# Nanobody design against a DUF892 family protein

The target is a DUF892 family protein from Natrialbaceae.

Target sequence: MNIETLEDSFGFQLQHAYYVERTHVELLAEMAADAASDELAEAFATHRDETERQVERLEDVFAALGRRPRASRSRAADGLAESRRSRTADGESPPEYVDLEIGLTAERLEIRSYEGLLTLAGRLAYADDIVEPLEENLEEERTTLQRLEGLETETSITGSLETGRP

Starting nanobody, numbered sequentially along the chain: DVQLVESGGGLVQPGGSLRLSCAASGFTFRLFTMGWFRQAPGKEREFIGAILAFSGSTFYAVSEKGRFTISRDNSKNTLYLQMNSLRPEDTAVYYCAANRFGNVDDDEYDYWGQGTLVTVSS

Predicted complex (target, then binder):
């Protein structure tokens, strides 16, 4: 694969990540507002604030490339937001496990995306002013995933005991 | 309802200064890229500049040559355009616009104000 093709792939994936993070700011705000448990509400609100900073870091990556920030639509991000929106259209908050599953799915997709960007950045030999913002975003997504997985385990154990679920 | 309402337009002498405001409502202002455009009689709408939602970085059309400054105050949901060293060719209707997911250089933003007239004449 030539350098031009790798650069195009990096640019395209960066534009998708930029779209995804901007979409997730609103999604996390909604999930934080709707969460019944304080722990889940705090997890979503904390990550919403992190995601706003992640958008800023992505803008720094564009600047390091000498480019204006550009977004390219992600159908995956749209699908998560639309799926949640359809469940709240009746004026009812979804069951808490629904937003937890949306959060887990989103984080796993984002981790995959940042790992791909860092792989391409390594192949392109990009400098620290590109690599470090991406590494910081990835670490935050991994930490958030671990937090949500911990809450999933607690909710599943507690919910099974309280509801008698099989 | 989304509303963008420009104000501060009027008659100003050449060499003068003017500050336009754009009051926003009906959307989460801090999440949007905000832009300024203008349209002179008989001409196409012209991009002036934009300010990003999160970093607050600004981008300007080359033709402005540092005479215009864009700023925003997220606590007041307000966008500003400071125009200095005004010339008769700056006479136009000035529009603010908001763009959630589009690019700063897009021809079409998601939401537009109705405009405020600026006339530069002696």
């Amino acid at each position: 694969m030539n350098i031009e093709t790798l650069e195009d792939s990096f640019g395209f994936q960066l534009q998708h990540a930029y779209y995804v993070e901007r979409t997730h700011v609103e999604l996390l705000a909604e999930m934080a507002a709707d969460a019944a448990s304080d722990e889940l509400a705090e997890a979503f609100a904390t990550h919403r604030d992190e995601t706003e900073r992640q958008v800023e870091r992505l803008e720094d990556v564009f600047a390091a490339l000498g480019r204006r920030p550009r977004a390219s639509r992600s159908r995956a991000a749209d699908g998560l937001a639309e799926s949640r929106r359809s469940r709240t259209a009746d004026g009812e908050s979804p069951p808490e496990y629904v937003d937890l599953e949306i959060g887990l799915t989103a984080e796993r997709l984002e981790i995959r995306s940042y790992e791909g960007l860092l792989t391409l950045a390594g192949r392109l030999a990009y400098a620290d002013d590109i690599v470090e913002p991406l590494e910081e975003n990835l670490e935050e997504e991994r930490t958030t995933l671990q937090r949500l997985e911990g809450l999933e385990t607690e909710t599943s154990i507690t919910g099974s005991l309280e509801t008698g679920r099989p | 309802d989304v509303q963008l309402v420009e104000s501060g337009g009027g008659l100003v002498q050449p060499g003068g200064s003017l500050r336009l405001s754009c009051a926003a409502s009906g959307f989460t202002f801090r999440l949007f890229t905000m832009g300024w455009f203008r349209q002179a009689p008989g001409k196409e709408r012209e991009f002036i500049g934009a300010i990003l939602a999160f970093s607050g970085s600004t981008f300007y059309a080359v033709s402005e040559k540092g005479r215009f400054t864009i700023s925003r105050d997220n606590s007041k949901n307000t966008l500003y355009l400071q125009m200095n060293s005004l010339r008769p060719e700056d006479t136009a209707v000035y529009y603010c616009a908001a763009n959630r997911f589009g690019n700063v250089d897009d021809d079409e933003y998601d939401y537009w104000g109705q405009g405020t007239l600026v006339t530069v004449s002696s």

The binding labels below are computed from predicted structures, so neither structures nor outcomes are measured.

## 1. Asn103Glu

For this binder, Asn103Glu in CDR3 is predicted to hinder binding. Asn103 rests against target Arg70 and hydrogen-bonds to the backbone of target Ala71. Glutamate keeps the packing and forms a salt bridge with Arg70, but gives up the hydrogen bond. Binder Asp105 also loses its own bridge to Arg70, and binder Phe101 loses contact with target Thr23. These losses may outweigh the new charge pair. The starting design remains the incumbent.

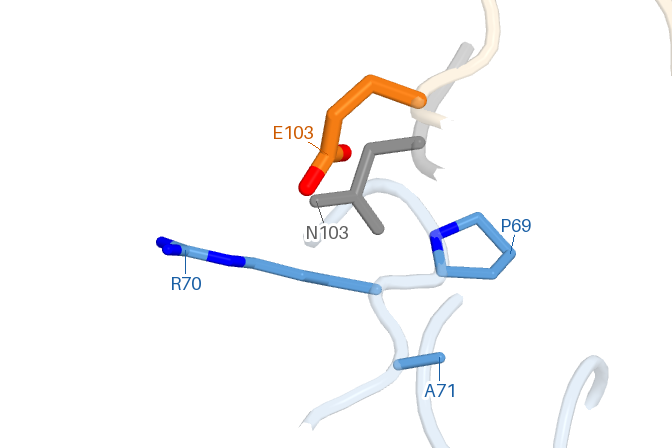
Asn103Glu, with the old side chain gray, the new one orange and target Pro69, Arg70 and Ala71 blue. Each close-up shows one of several predicted models, with close polar atoms joined by dashes; a bond that most other predictions lack is treated as absent in the text.

## 2. Phe54Leu, Arg100Glu, Gly102Glu

Flag on Phe54Leu in CDR2 with Arg100Glu and Gly102Glu in CDR3: a large predicted affinity loss. In the incumbent, Phe54 lies against target Glu52, Val55 and Glu56, while Arg100 pairs with target Glu26 and hydrogen-bonds with target Arg22, which binder Gly102 grazes. The mutant cannot be placed reliably on the target. Glu100 might repel Glu26, but no replacement can be singled out, and none is kept.

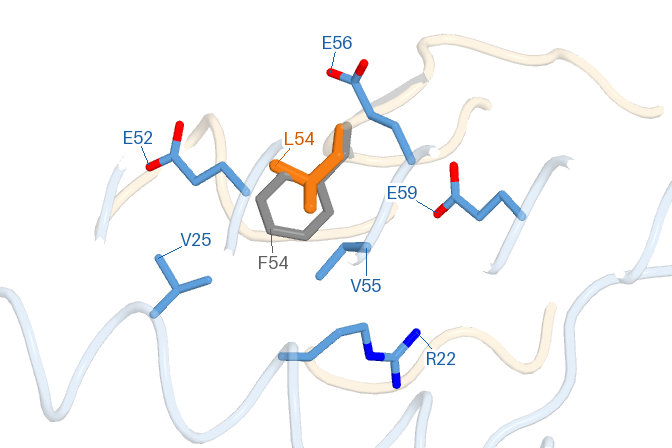
Phe54Leu overlaid on the incumbent's pose, near target Glu52, Val55 and Glu56.

## 3. Glu108Asp

The entry for Glu108Asp in CDR3 reads: predicted equivalent binder. Neither acidic side chain makes a lasting target contact, so its length probably matters little. Binder Leu31 loses its contact with target Val25 at no evident cost. The incumbent stays.

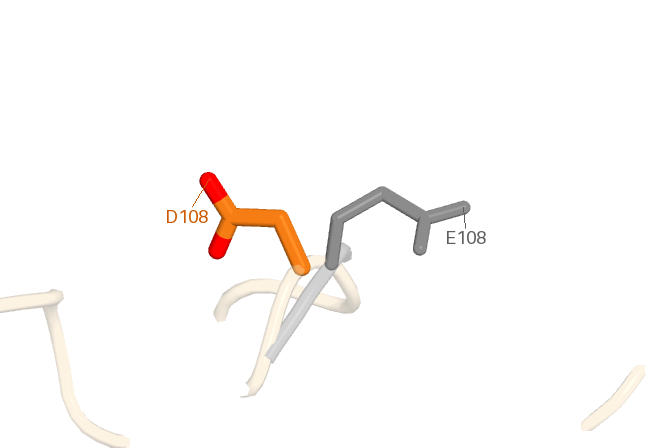
Glu108Asp, with no target residue near enough to draw.

## 4. Phe54Tyr, Asn103Ala, Val104Ser

Together, Phe54Tyr in CDR2 and Asn103Ala and Val104Ser in CDR3 are expected to hinder binding greatly. Tyrosine adds a hydroxyl to a ring seated against a target helix, alanine removes the amide beside target Arg70 and Ala71, and serine replaces a valine that brushes target Arg68. No dependable binding geometry emerges to show which matters most. All are dropped.

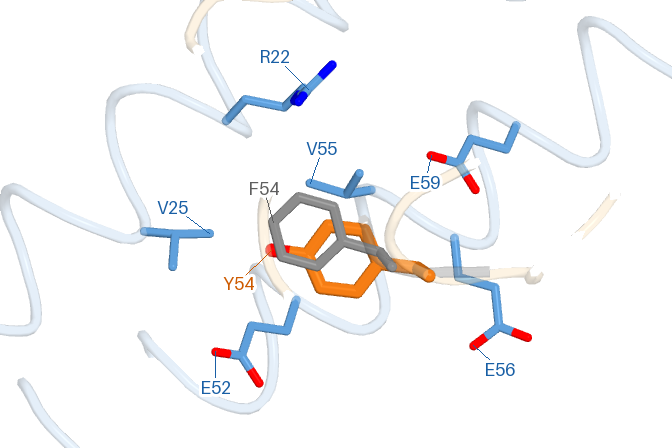
Phe54Tyr among target Arg22, Glu52, Val55 and Glu56.

## 5. Leu31Trp

Flag on Leu31Trp in CDR1: a predicted affinity gain. Leucine sits against target Val25 and Glu26. Tryptophan preserves those contacts, reaches target Ala29 and hydrogen-bonds to target Glu52. The indole probably suits this patch because it offers a broad nonpolar face along with an NH donor for the nearby carboxylate. This mutant becomes the incumbent.

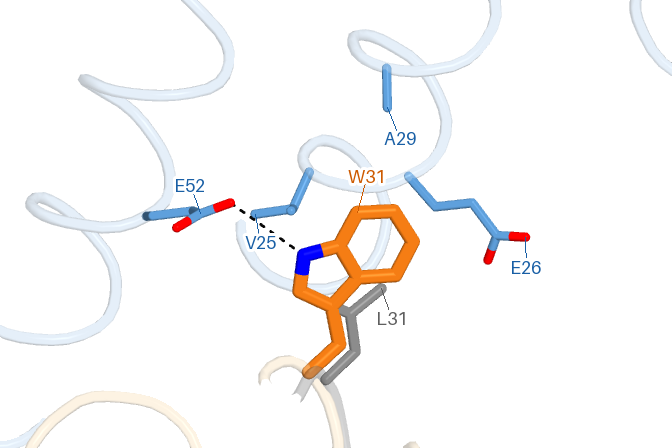
Leu31Trp with target Val25, Glu26, Ala29 and Glu52.

## 6. Phe59Met, Arg100Trp, Gly102Trp

For Phe59Met in CDR2 with Arg100Trp and Gly102Trp in CDR3, the computed verdict is a severely impaired binder. The replacements remove the ring lying against target Arg68 and Pro69 and the charge that pairs with target Glu26. The bulky tryptophans may also crowd the area around target Arg22, though the mutant's placement is too uncertain to tell. The incumbent is unchanged.

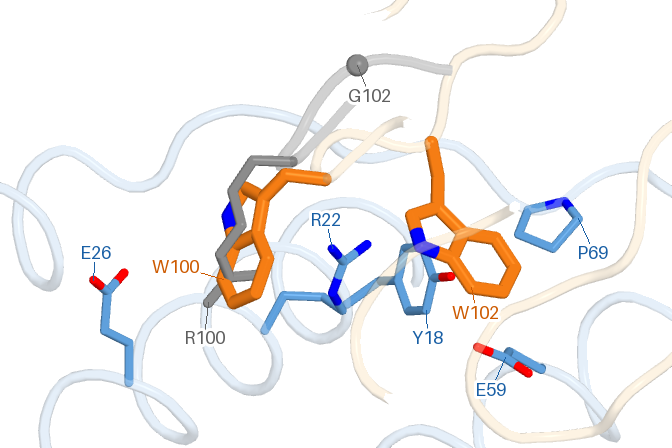
Arg100Trp and Gly102Trp near target Tyr18, Arg22 and Glu26.

## 7. Arg100Leu

On its own, Arg100Leu in CDR3 is predicted to hinder binding. Leucine retains the hydrogen bond from its own backbone to target Arg22, but loses the one to that residue's backbone. Simple packing replaces the salt bridge with target Glu26. Arginine's polar contacts thus seem worth the cost of sitting near positively charged Arg22. The binder keeps Arg100.

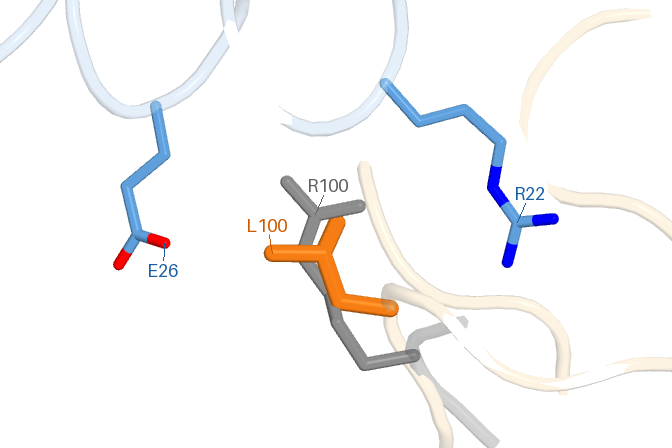
Arg100Leu beside target Arg22 and Glu26.

## 8. Leu52Tyr

Flag on Leu52Tyr in CDR2: a modelled affinity loss. Both side chains lie against target Glu59 and Pro69, and binder Asn99 even gains a backbone hydrogen bond to target Arg22. The contacts do not explain the loss, although the larger ring may fit less comfortably. Leucine stays.

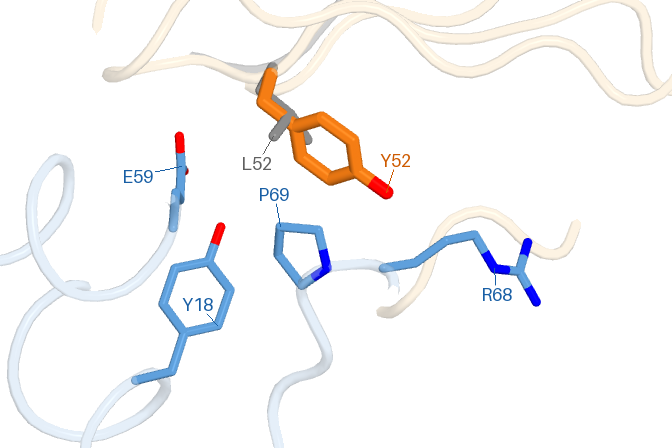
Leu52Tyr with target Tyr18, Glu59, Arg68 and Pro69.

## 9. Asn103Trp

The entry for Asn103Trp in CDR3 reads: predicted to be a greatly impaired binder. In this incumbent, Asn103 simply leans on target Arg70. Tryptophan does likewise, and binder Trp31 gains a backbone hydrogen bond to target Arg22. Nothing in these contacts accounts for so large a drop; perhaps the loop accommodates bulk poorly. The mutant is set aside.

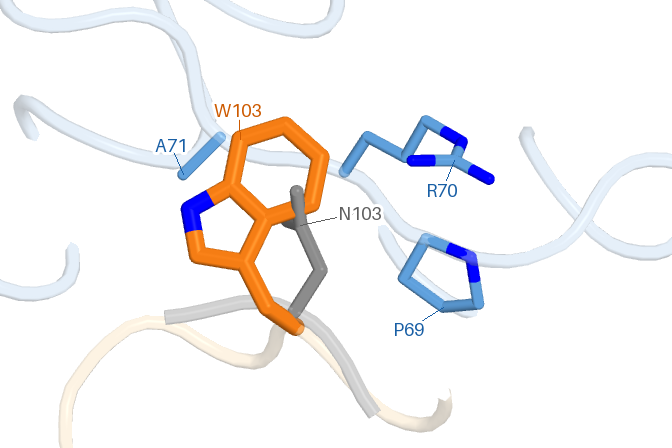
Asn103Trp beside target Pro69, Arg70 and Ala71.

## 10. Leu52Glu

For this binder, Leu52Glu in CDR2 is predicted to hinder binding severely. Leucine's contacts with target Glu59 and Pro69 give way to a complex with no trustworthy arrangement. A carboxylate here would plausibly repel Glu59 and sacrifice nonpolar packing. Taken with the tyrosine mutant, this suggests a preference for a modest hydrophobic side chain, and the binder retains Leu52.

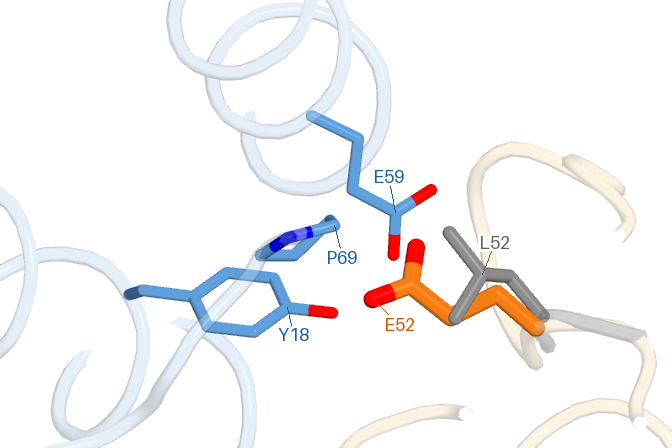
Leu52Glu overlaid on the incumbent's pose, near target Tyr18, Glu59 and Pro69.

## 11. Phe32Tyr, Ser57Gly, Asn103Glu

Flag on Phe32Tyr in CDR1, Ser57Gly in CDR2 and Asn103Glu in CDR3: a computed affinity gain. Tyr32 grazes target Arg22, whereas phenylalanine has no stable contact, and binder position 57 has none before or after. Glu103 exchanges packing against target Arg70 for a salt bridge, and binder Trp31 gains a backbone hydrogen bond to Arg22.

Asn103Glu alone fares worse in the starting design, so either its effect depends on the surrounding sequence or its companions compensate for it. No single replacement earns the credit. All three pass into the new incumbent.

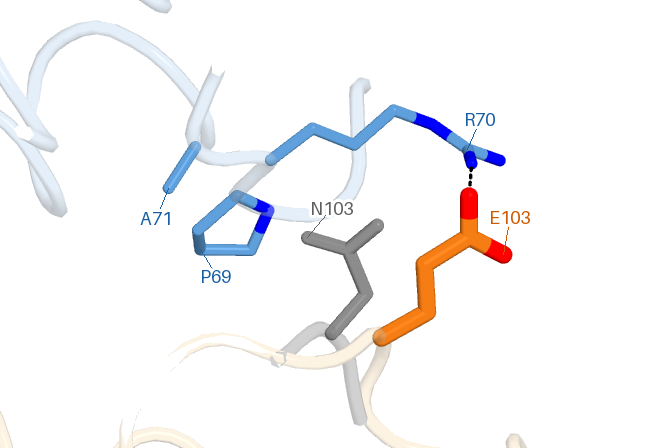
Asn103Glu near target Pro69, Arg70 and Ala71.

## 12. Arg30Glu, Thr33Pro, Arg100Lys

For Arg30Glu and Thr33Pro in CDR1 with Arg100Lys in CDR3, the predicted verdict is a severely impaired binder. Binder Arg30 lies near target Arg48 and pairs with target Glu52, so reversing its charge could relieve one repulsion while creating another. Proline may distort the loop where Thr33 skims target Arg22, and lysine may not reproduce Arg100's hydrogen bonding. Without a reliable model of the complex, these remain conjectures. The incumbent stands.

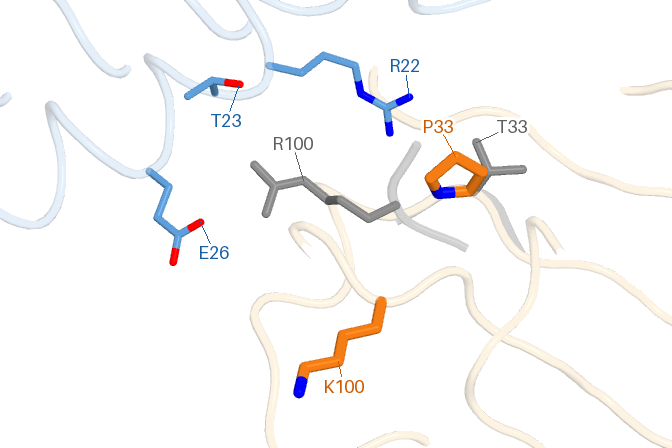
Arg100Lys and Thr33Pro overlaid on the incumbent's pose, near target Arg22, Thr23 and Glu26.

## 13. Thr33Ala, Phe54Lys, Ser55Tyr

Thr33Ala in CDR1 with Phe54Lys and Ser55Tyr in CDR2 is expected to hinder binding greatly. Binder Thr33 makes only glancing contact, but Phe54 now nestles among target Arg22, Glu52, Val55 and Glu56. Binder Ser55 hydrogen-bonds to target Glu59 through both backbone and side chain. The mutant finds no convincing placement, even though lysine might seem suited to these acidic neighbours. Losing the ring's packing or the serine's close fit could be responsible. Nothing is carried forward.

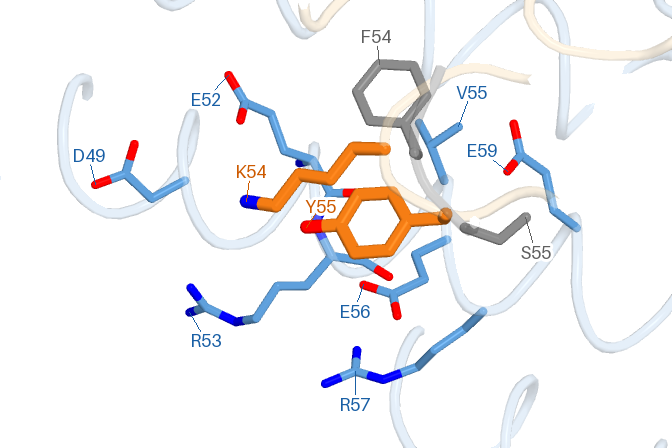
Phe54Lys and Ser55Tyr overlaid on the incumbent's pose, near target Glu52, Val55, Glu56 and Glu59.

## 14. Asn99Ser

Flag on Asn99Ser in CDR3: little predicted change in affinity. Either side chain only skims target Arg22, which may explain the tolerance. Binder Asp105 gains packing against target Arg68 without a clear benefit, and the incumbent keeps Asn99.

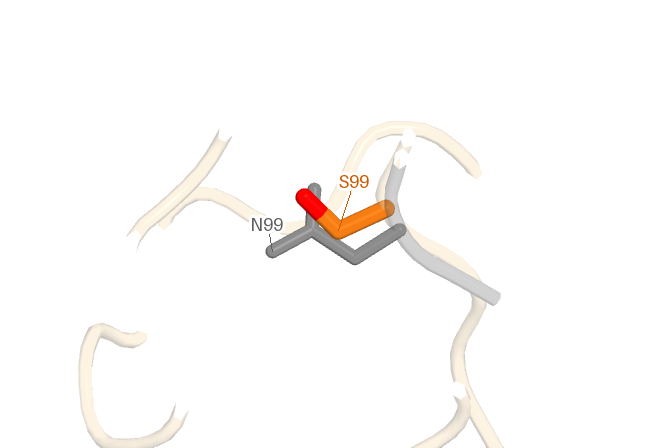
Asn99Ser, with no target residue close enough to appear.

## 15. Glu108Asp

The entry for Glu108Asp, now made in the current incumbent, reads: predicted equivalent binder. This CDR3 position again has no persistent target contact with either side chain, and the charge is conserved. Glu108 stays.

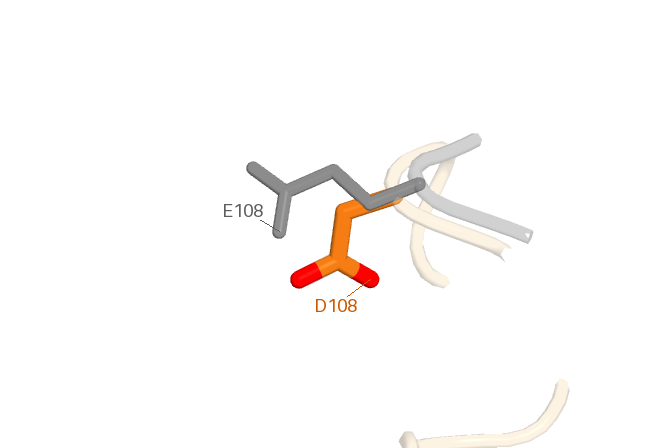
Glu108Asp, with no target residue within drawing range.

## 16. Glu103Trp

For this binder, Glu103Trp in CDR3 is predicted to hinder binding. Tryptophan lies against target Arg70 but cannot replace glutamate's salt bridge. Since it also fares worse than neutral asparagine in an earlier background, lost charge is probably only part of the explanation, and a smaller polar residue seems preferable. Glu103 is retained.

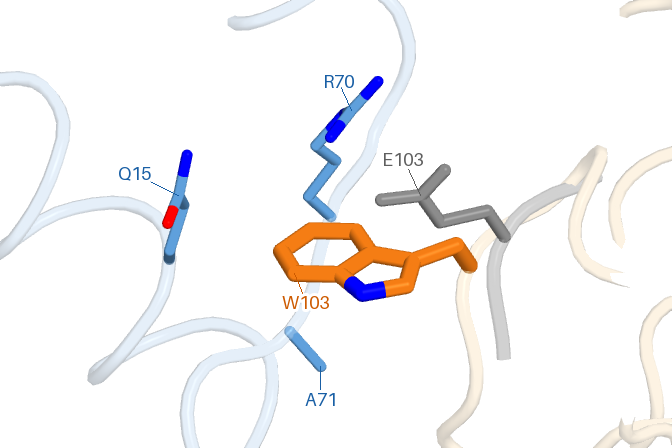
Glu103Trp with target Gln15, Arg70 and Ala71.

## 17. Tyr32Lys, Glu103Asp, Asp105Phe

Flag on Tyr32Lys in CDR1 with Glu103Asp and Asp105Phe in CDR3: an expected affinity loss. Binder position 32 shifts its faint contact from target Arg22 to Glu26. Asp103 preserves the salt bridge with target Arg70 and adds packing, while Phe105 trades a salt bridge with target Arg68 for packing. Elsewhere, binder Trp31 settles against target Glu52, and binder Arg100 loses its hydrogen bond to the Arg22 backbone. The lost polar contacts may outweigh the added packing. The incumbent holds.

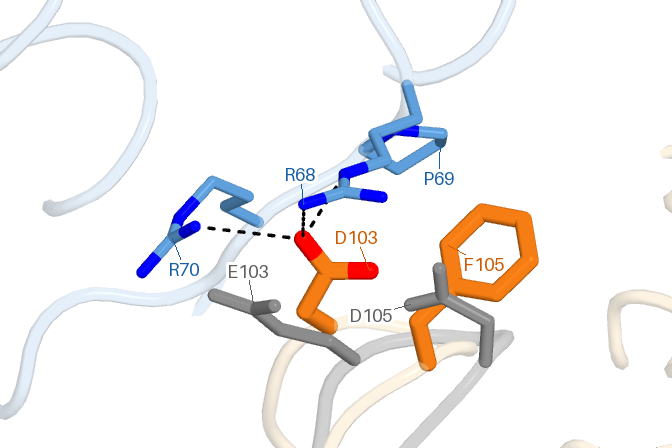
Glu103Asp and Asp105Phe beside target Arg68, Pro69 and Arg70.

## 18. Gly56Ala, Phe59Arg, Phe101Tyr

For Gly56Ala and Phe59Arg in CDR2 with Phe101Tyr in CDR3, the computed verdict is a greatly impaired binder. Binder Gly56 has no consistent contact, Phe59 rests on target Arg68 and Pro69, and Phe101 lies against target Tyr19 and Arg22. The new arginine could repel Arg68, alanine could strain the loop, or the added hydroxyl could fit poorly. The mutant's position on the target is unresolved, as is the cause, and it is not kept.

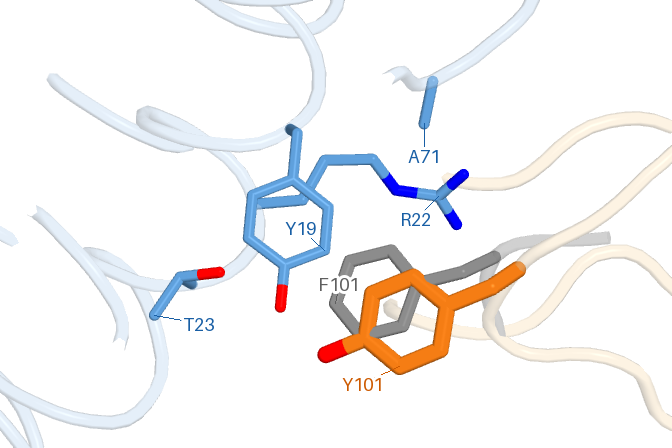
Phe101Tyr overlaid on the incumbent's pose, near target Tyr19, Arg22, Thr23 and Ala71.

## What this target wants from a binder

The best design is mutant 11, which carries Leu31Trp, Phe32Tyr, Ser57Gly and Asn103Glu. It is predicted to bind far better than the start, with moderate confidence in the modelled interface.

Final sequence: DVQLVESGGGLVQPGGSLRLSCAASGFTFRWYTMGWFRQAPGKEREFIGAILAFSGGTFYAVSEKGRFTISRDNSKNTLYLQMNSLRPEDTAVYYCAANRFGEVDDDEYDYWGQGTLVTVSS

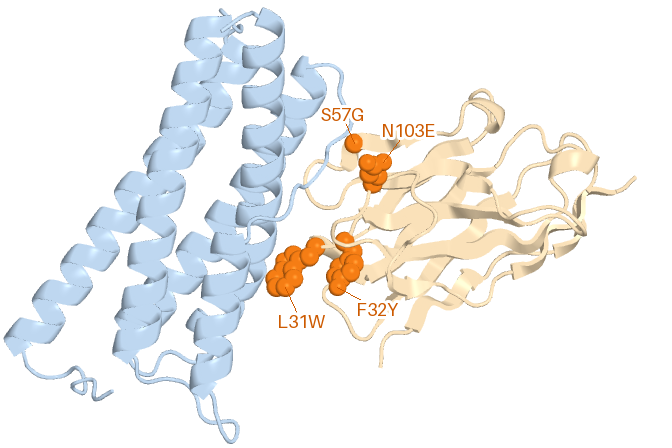
The final complex, with the target pale blue, the binder pale orange and side chains that differ from the start as orange spheres.

The predictions favor tryptophan at binder position 31, covering target Val25, Glu26 and Ala29 and hydrogen-bonding to Glu52. It is the only replacement with a predicted benefit in isolation. Single mutants also support arginine at 100, facing target Glu26 and the Arg22 backbone, and a compact hydrophobic residue such as leucine at 52, against target Glu59 and Pro69.

The modelled interface further uses aromatic packing from binder Phe54, Phe59 and Phe101, a small hydrogen-bonding residue at 55 and a positive charge at 30. Acidic residues at binder positions 103 and 105 meet target Arg70 and Arg68, with Val104 also resting on Arg68. Support for these choices comes mostly from combined replacements, so each is less certain, and Glu103 features in a gain only in company.

The predictions disfavor glutamate or tyrosine at binder position 52, leucine at 100 and tryptophan at 103. They also argue against combinations that replace Arg100 or the phenylalanines at 54, 59 and 101.